The target is a TerB family tellurite resistance protein from Cytophagales.

Target sequence: MKFENRDIFEQIGTLFYAIAAEQHVKPLEVAELKMLISRDWLPRNLDQTKSFVSDETHFILTTLDTLQAAETPARAAFNQFVGFYKLHPEVFTSDLTQRILDTARDITRIFRADNPLDNANLVALKALFSPENVNS

Starting nanobody, numbered sequentially along the chain: QVQLVETGGGLVQAGGSLRLSCAASGNIFDFDIDGWFRQAPGKQRELVAAITRDGNTIYADSVKGRFTISRDNTKGSVYLQMNSLKPEDTAVYYCAASNLRRRRGSGLYWGRGTQVTVSS

Folding the sequences together gives this model.
């Protein structure tokens, strides 16, 4: 399992792009998404060793720009993340998947008028990350 | 109801400096995150820098080492120190702020923008 942090966090960015892009009636504007991701993914403690975490956030943010410029379809981006996760679930700790879910909920909340608890992508992600799917 | 007001824009020669300021009109809000964005004519708005309540920052690659975002916790004001300015930095600069836990809808408050023009 010798994936670089860049690879993992680009896939996370691909997922966040997909969720945000699917919520819009018109072309996605990533500026607001970047602000939300910066809030959720920058370090929150006083540990002075967090420079590498800032790099991880940068990988997410630059991926958004790339996907927006390419006008990548939201479904394609979502399926790319799901495919990566299914091939390499071991690189996603439970803390990481919970963080992804929390941000995905925030994206859905920001880009819709109300809190749509039954968003199809959120349901799919919860199922994907569920330990019960692994145990069955 | 919350309005953000930018000040400090203007015309400056390349290599020069400007300091932008942003404050909430009539109130001091304790936002979770503050940011500076810019938009050049014909281009999409881009994130320049952001700072969290805890003081953590992120910068666009094009401004790293030249721009510094900071926050005055007592005033609730946010600043962007822009050094070594280049003509490519010419844009309307907007401040933005969010408190996602208190907000429904878009989740961001935006300022009206201030013009920064860097002459060669």
């Amino acid at each position: 399992m010798k994936f670089e942090n860049r690879d993992i966090f680009e896939q996370i960015g691909t997922l966040f792009y997909a969720i945000a892009a699917e919520q819009h009636v018109k072309p996605l504007e990533v500026a607001e998404l970047k602000m939300l991701i910066s809030r959720d993914w920058l370090p929150r403690n006083l540990d002075q060793t967090k420079s590498f975490v800032s790099d991880e956030t940068h990988f997410i943010l630059t991926t958004l720009d790339t996907l927006q410029a390419a006008e990548t379809p939201a479904r394609a981006a979502f399926n790319q993340f799901v495919g990566f996760y299914k091939l390499h679930p071991e690189v996603f700790t439970s803390d990481l998947t919970q963080r992804i879910l929390d941000t995905a909920r925030d994206i859905t909340r920001i880009f819709r008028a109300d809190n749509p608890l039954d968003n199809a992508n959120l349901v799919a992600l919860k199922a994907l990350f569920s330990p019960e799917n692994v145990n069955s | 109801q919350v309005q953000l007001v930018e000040t400090g824009g203007g015309l400056v020669q390349a290599g020069g400096s400007l300091r932008l300021s942003c404050a909430a009109s009539g109130n001091i809000f304790d936002f979770d995150i503050d940011g500076w964005f810019r938009q050049a004519p014909g281009k999409q708005r881009e994130l320049v820098a952001a700072i969290t309540r805890d003081g953590n920052t992120i910068y666009a690659d094009s401004v790293k080492g030249r721009f510094t975002i900071s926050r005055d916790n007592t005033k609730g004001s946010v600043y962007l120190q822009m050094n070594s300015l280049k003509p490519e930095d010419t844009a309307v600069y907007y401040c933005a702020a969010s408190n996602l836990r208190r907000r429904r809808g878009s989740g961001l408050y935006w300022g009206r923008g201030t013009q920064v023009t860097v002459s060669s």

All structures and binding outcomes here are computed by a model, and none is measured.

The first variant changes the binder's Tyr59 to Leu, in CDR2, and predicted affinity falls. Tyr59 makes a backbone hydrogen bond to the target's His58, but with Leu the model cannot place the binder confidently. Leucine has the same backbone atoms, so the bond alone doesn't explain the loss. The tyrosine side chain may help hold this stretch in shape. The starting design remains the parent, the best design so far, on which the next edit is made.

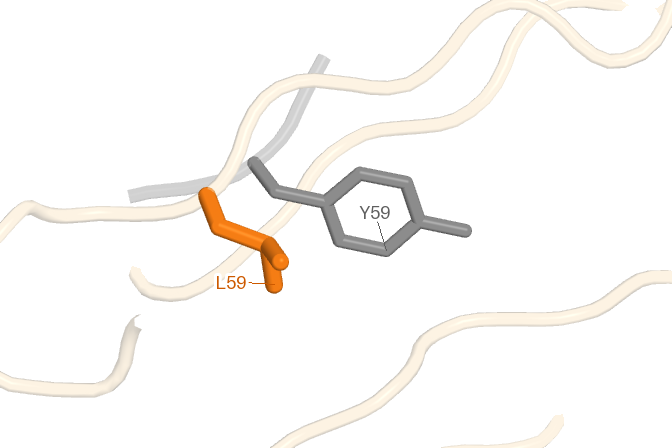
Tyr59 to Leu, with no target residue near enough to draw; close-ups show the old side chain in gray, the new one in orange and target residues in blue. In every panel, a dashed line is a polar contact in that particular model; the text follows the consensus of the predictions, so the two can differ.

Per the model, Ala97 to Ile, at the base of CDR3, probably leaves affinity about where it is. Ala97 only grazes the target's Met35, and Ile makes no consistent contact. The extra hydrophobic bulk seems to find nothing to rest against, and the edit is not kept.

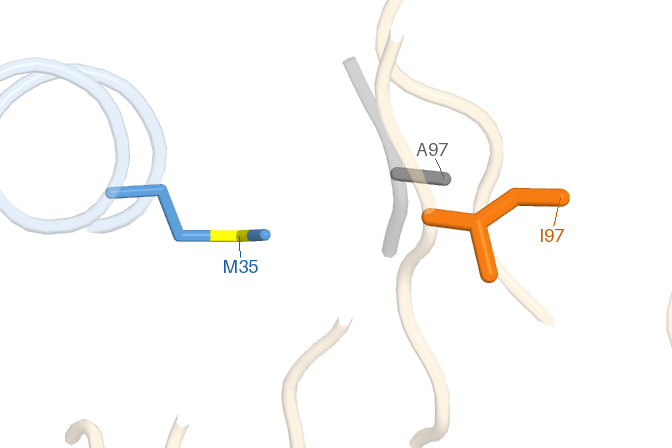
Ala97 to Ile, beside the target's Met35.

The Ile58 to Phe variant, in CDR2, is predicted to bind more weakly than the parent. Ile58 nestles among the target's Leu42, Thr57, His58 and Leu61, while the Phe variant has no reliable pose. Both side chains are hydrophobic, so shape is the likely trouble: a flat ring may not fit where a compact, branched group does. Ile58 stays.

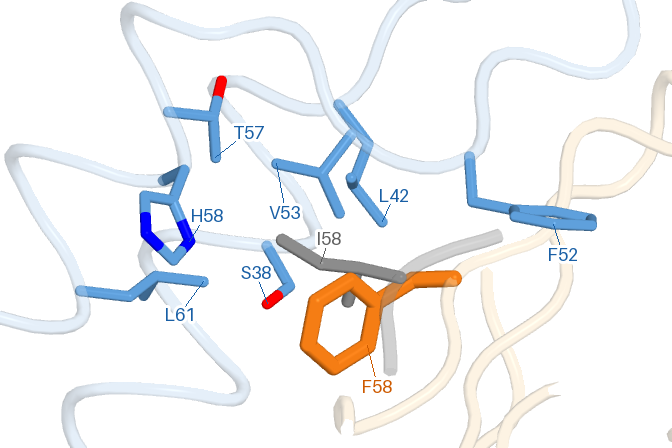
Ile58 to Phe, with the target's Leu42, Thr57, His58, Leu61 and nearby residues.

Pairing Asp32 to Asn in CDR1 with Ser98 to Asn in CDR3 gives a variant classed as strongly affinity-reducing by the model. In the parent, Asp32 lies against the target's Arg39 and forms a salt bridge with it, while Ser98 has no stable contact. The variant cannot be docked with confidence. Removing the charge that pairs with Arg39 is a plausible cause, though the two edits aren't tested separately. Both are dropped.

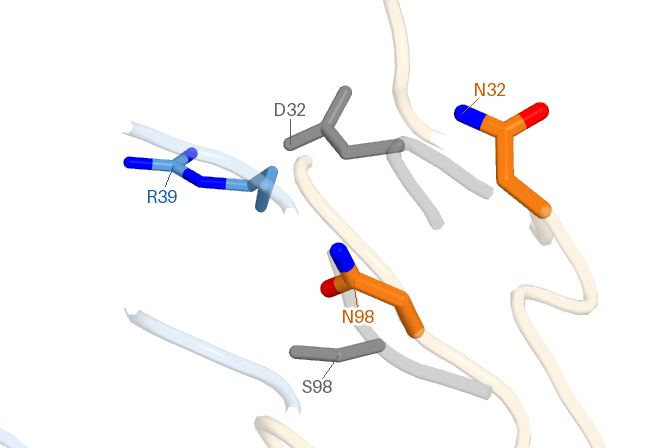
Asp32 to Asn and Ser98 to Asn, laid onto the parent's pose, with the target's Arg39.

With Ile33 to Ser, in CDR1, computed affinity drops sharply. Ile33 sits against Met35, Ser38 and Arg39 on a target helix, and with Ser the model finds no convincing pose. A small, polar serine probably cannot cover the greasy methionine and the arginine's hydrocarbon stem as isoleucine does. The parent is unchanged.

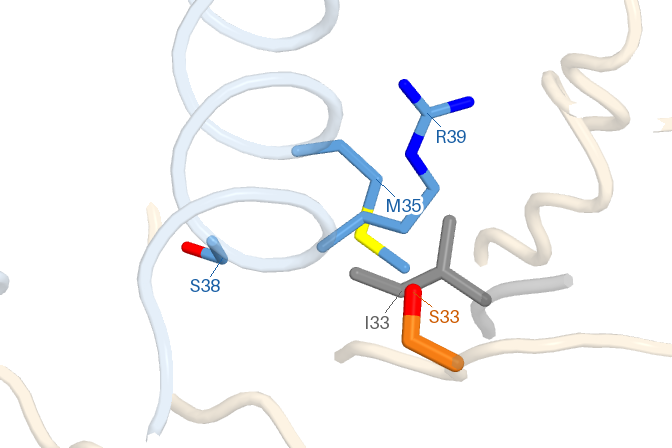
Ile33 to Ser, with the target's Met35, Ser38 and Arg39.

According to the model, changing the binder's Asp34 to Asn, also in CDR1, probably raises affinity. Old and new side chains alike just brush the target's Met35, though the binder's framework Arg45 now rests on the target's Leu28. The contacts at position 34 don't explain the gain. Perhaps a neutral amide is easier than a charged group to keep beside a hydrophobic surface. This variant becomes the parent.

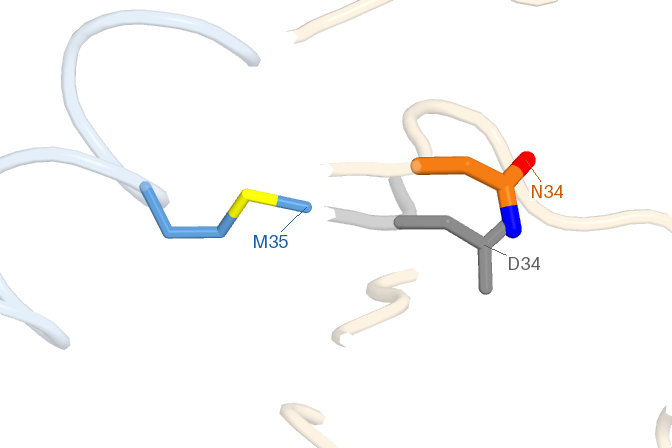
Asp34 to Asn, beside the target's Met35.

The variant combining Ile33 to Met with Thr52 to Ala, in CDR2, is expected to be a much weaker binder than the parent. Ile33 covers the target's Met35, Ser38 and Arg39, and Thr52 leans on its Leu42. After the edits, no pose is trustworthy. Methionine is more flexible than isoleucine and alanine is smaller than threonine, so either edit could loosen the packing. Neither is kept.

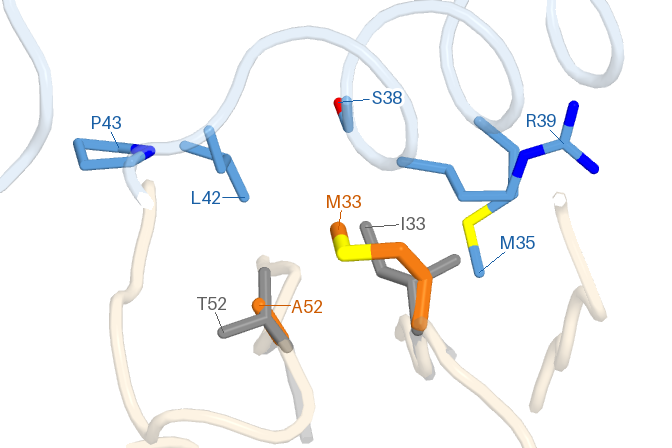
Ile33 to Met and Thr52 to Ala, laid onto the parent's pose, with the target's Met35, Ser38, Arg39, Leu42 and Pro43.

Leu108 to Phe, in CDR3, comes out as strongly affinity-enhancing in the prediction. Leu108 touches the target's Glu32 and Met35. Phe keeps the contact with Glu32 and, in this model, trades Met35 for Phe111 on another helix. The larger ring probably reaches hydrophobic surface that leucine leaves uncovered, with an aromatic partner to pack against. Phe108 joins Asn34 in the parent.

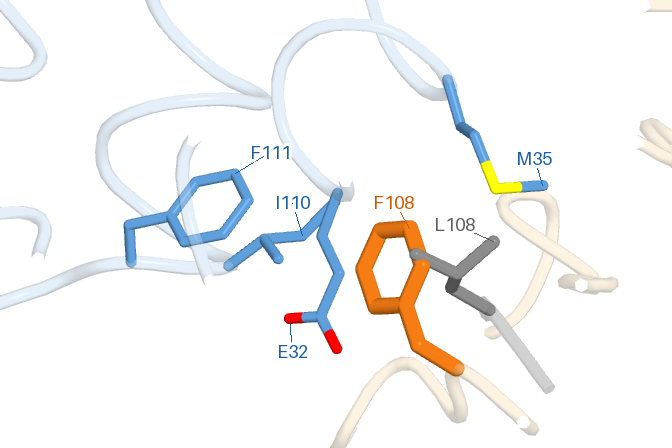
Leu108 to Phe, with the target's Glu32, Met35, Ile110 and Phe111.

When Asp54 to Glu in CDR2 is combined with Ser98 to Phe, predicted affinity rises. Asp54 has no dependable contact in the current parent, whereas the longer Glu lies against Arg44 in a target loop. Ser98 merely skims the target's Met35, whereas Phe settles onto Met35, Leu36 and Arg39. Nearby, the binder's Leu100 moves from the target's Leu36 to its Asp106 and Ile110, and the binder's Ala96 loses touch with Met35.

Both edits make chemical sense, one extending an acid toward an arginine and the other covering a largely hydrophobic patch. Their shares of the gain can't be separated, and both are carried forward.

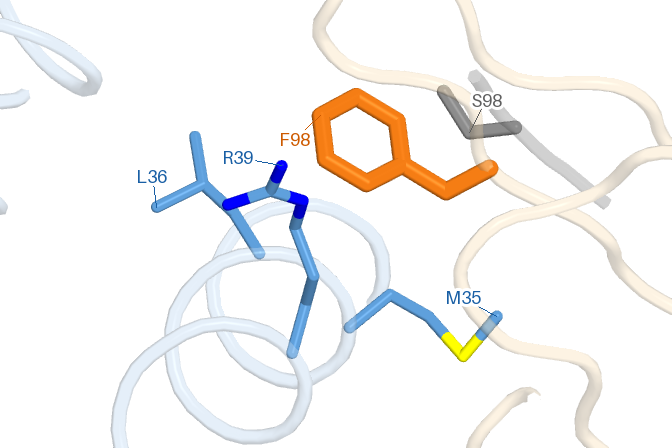
Ser98 to Phe, with the target's Met35, Leu36 and Arg39.

In the model, Tyr59 to Phe together with Phe98 to Ile probably lowers affinity a great deal. Tyr59 is only in light contact with the target's His58, and Phe grazes Ser51 instead. Ile98 keeps the target's Met35 and Leu36 but swaps Arg39 for Ile110.

The whole pose shifts. The binder's Leu47 and Ala50 meet Met35 and its Asn56 meets Leu42, but Asp32 comes off Arg39, Ile33 off Ser38 and Thr52 off Leu42. The new contacts apparently don't make up for the old ones. Either edit could be responsible, and both are discarded.

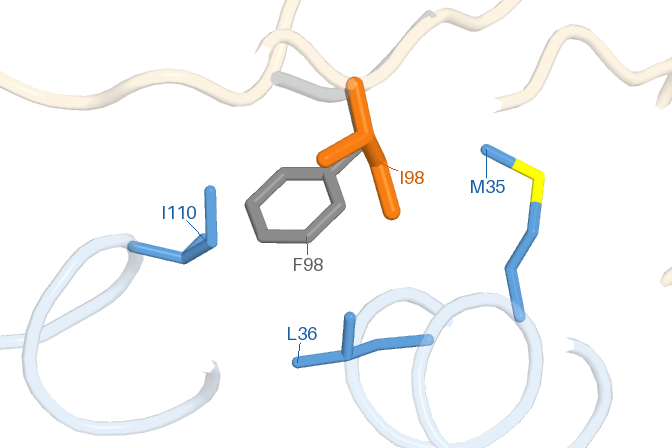
Phe98 to Ile, with the parent laid onto the new pose and the target's Met35, Leu36 and Ile110 drawn.

The Asn56 to Gly variant, in CDR2, is about level with the parent in predicted binding. Asn56 rests on the target's Pro43 and hydrogen-bonds to its backbone, while Gly makes only glancing contact with Leu42 and Pro43. That bond seems to be worth little, perhaps because water can satisfy the same groups. With nothing gained, Asn56 stays.

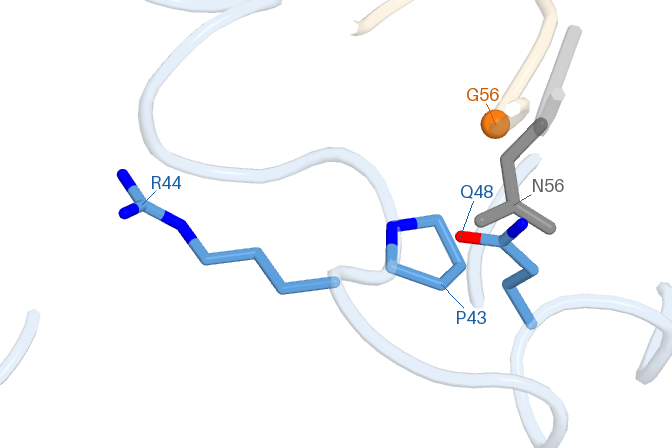
Asn56 to Gly, with the target's Pro43, Arg44 and Gln48.

The model classes the binder's Ser106 to Asp, in CDR3, as roughly affinity-neutral. Ser106 brushes the target's Ile110, and Asp holds no lasting contact. The binder's Leu100 exchanges its packing on Arg39 for a backbone hydrogen bond to it, and the binder's Arg102 comes close to the target's Arg109, a like charge. These changes may cancel out or may each matter little. The edit is left behind.

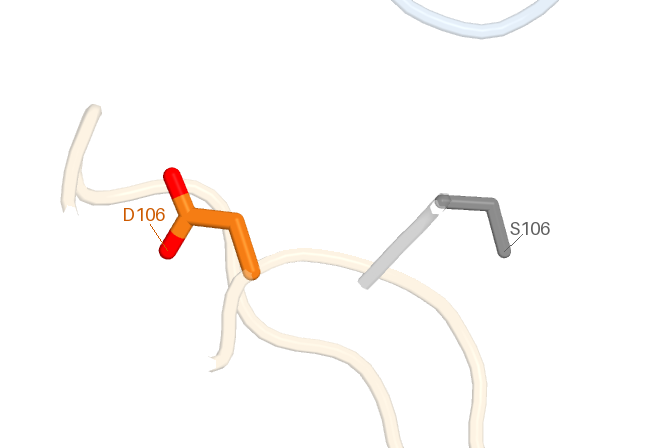
Ser106 to Asp, with the parent laid onto the new pose and no target residue near enough to draw.

Changing the binder's Ile58 to His sends predicted affinity down steeply. In this parent, Ile58 contacts the target's Leu42, Thr57 and His58. The new histidine keeps Leu42 and His58 and exchanges Thr57 for Leu61, so it still touches much the same site. Taken with the Phe variant, this suggests that the site suits a branched aliphatic side chain better than a ring, and burying histidine's polar nitrogens may add to the cost. Ile58 is retained.

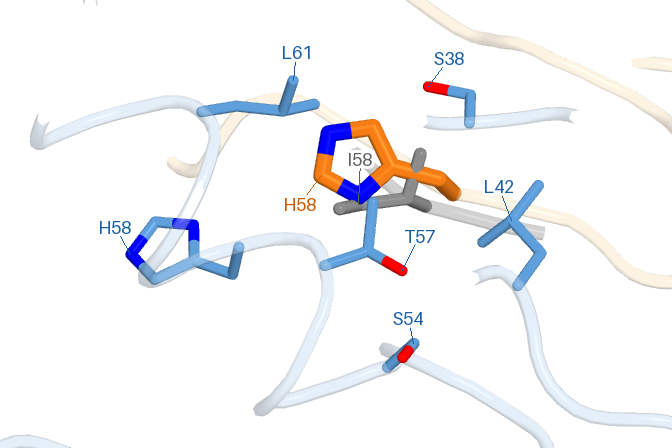
Ile58 to His, with the target's Leu42, Thr57, His58, Leu61 and nearby residues.

By the model's estimate, Phe98 to Trp probably weakens binding severely. Like Phe, Trp contacts the target's Leu36 and Arg39, but it gives up Met35 for Ile110. Meanwhile the binder's Leu100 loses the target's Asp106 and Ile110, and Phe108 also loses Ile110. The larger ring system appears to crowd its CDR3 neighbors off that helix. The parent keeps Phe98.

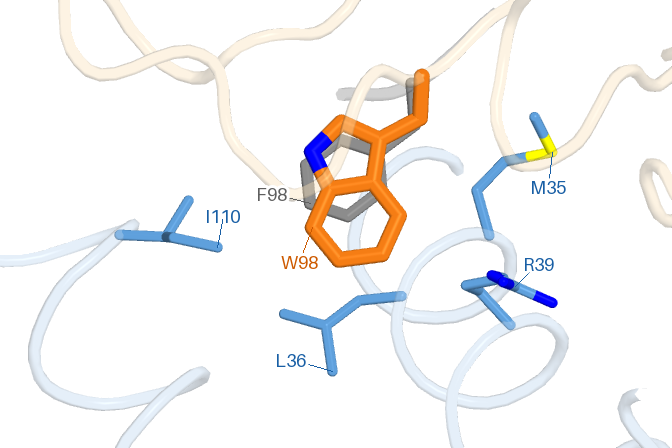
Phe98 to Trp, with the target's Met35, Leu36, Arg39 and Ile110.

The variant with Ile33 to Met and Tyr59 to Asp is predicted to be a weaker binder than the parent. Met33 retains the target's Ser38 and Arg39 but loses the contact Ile makes with Met35. Asp59, like Tyr, hardly reaches the target's His58, and the binder's Phe108 slips off Ile110. Poorer coverage of Met35 may contribute, but every variant that replaces Tyr59 also fares worse, so the cause is unresolved. Neither edit is kept.

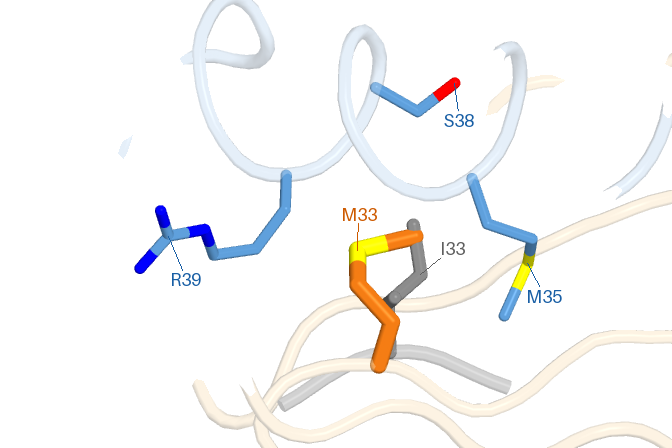
Ile33 to Met, with the target's Met35, Ser38 and Arg39.

The best design overall carries Asp34 to Asn, Asp54 to Glu, Ser98 to Phe and Leu108 to Phe. Its interface is modelled confidently, and it is predicted to bind far more strongly than the starting nanobody.

Final sequence: QVQLVETGGGLVQAGGSLRLSCAASGNIFDFDINGWFRQAPGKQRELVAAITREGNTIYADSVKGRFTISRDNTKGSVYLQMNSLKPEDTAVYYCAAFNLRRRRGSGFYWGRGTQVTVSS

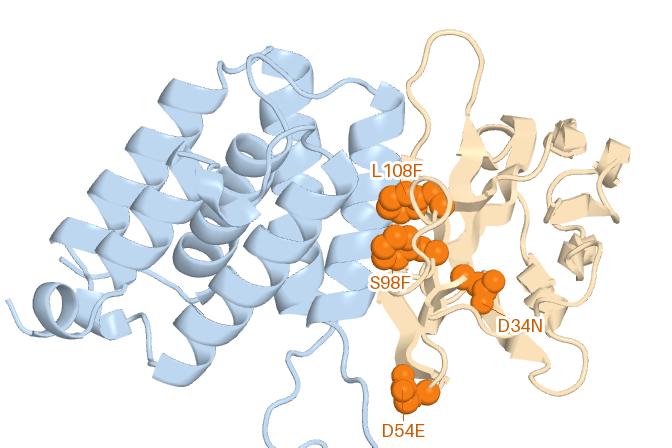
The final complex, with the target in pale blue, the binder in pale orange and the side chains that differ from the start as orange spheres.

The predictions favor a binder that covers the target's helical surface around Met35, Leu36 and Arg39, and extends to Ile110 and Phe111, with closely fitting hydrophobic side chains. On the binder, that means Ile at 33 and Phe at 98 and 108, with Phe108 giving the largest gain traceable to a single edit. Leu100 and the framework's Phe37 and Trp110 complete this surface, though none is varied here. Around the target's Leu42, Thr57 and His58, the model prefers the branched Ile at binder position 58.

Among polar residues, the favored design has Asp32 paired with the target's Arg39, Glu54 against its Arg44 and a neutral Asn at 34. The evidence for the two acids comes only from paired edits. Binder positions 56, 97 and 106 tolerate the substitutions tried but gain nothing from them.

The predictions argue against Phe or His at binder position 58, a small polar residue at 33 and the oversized Trp at 98. They also suggest caution in replacing Asp32, Thr52 or Tyr59. Added bulk appears to pay on this target only where it reaches uncovered surface without displacing its neighbors.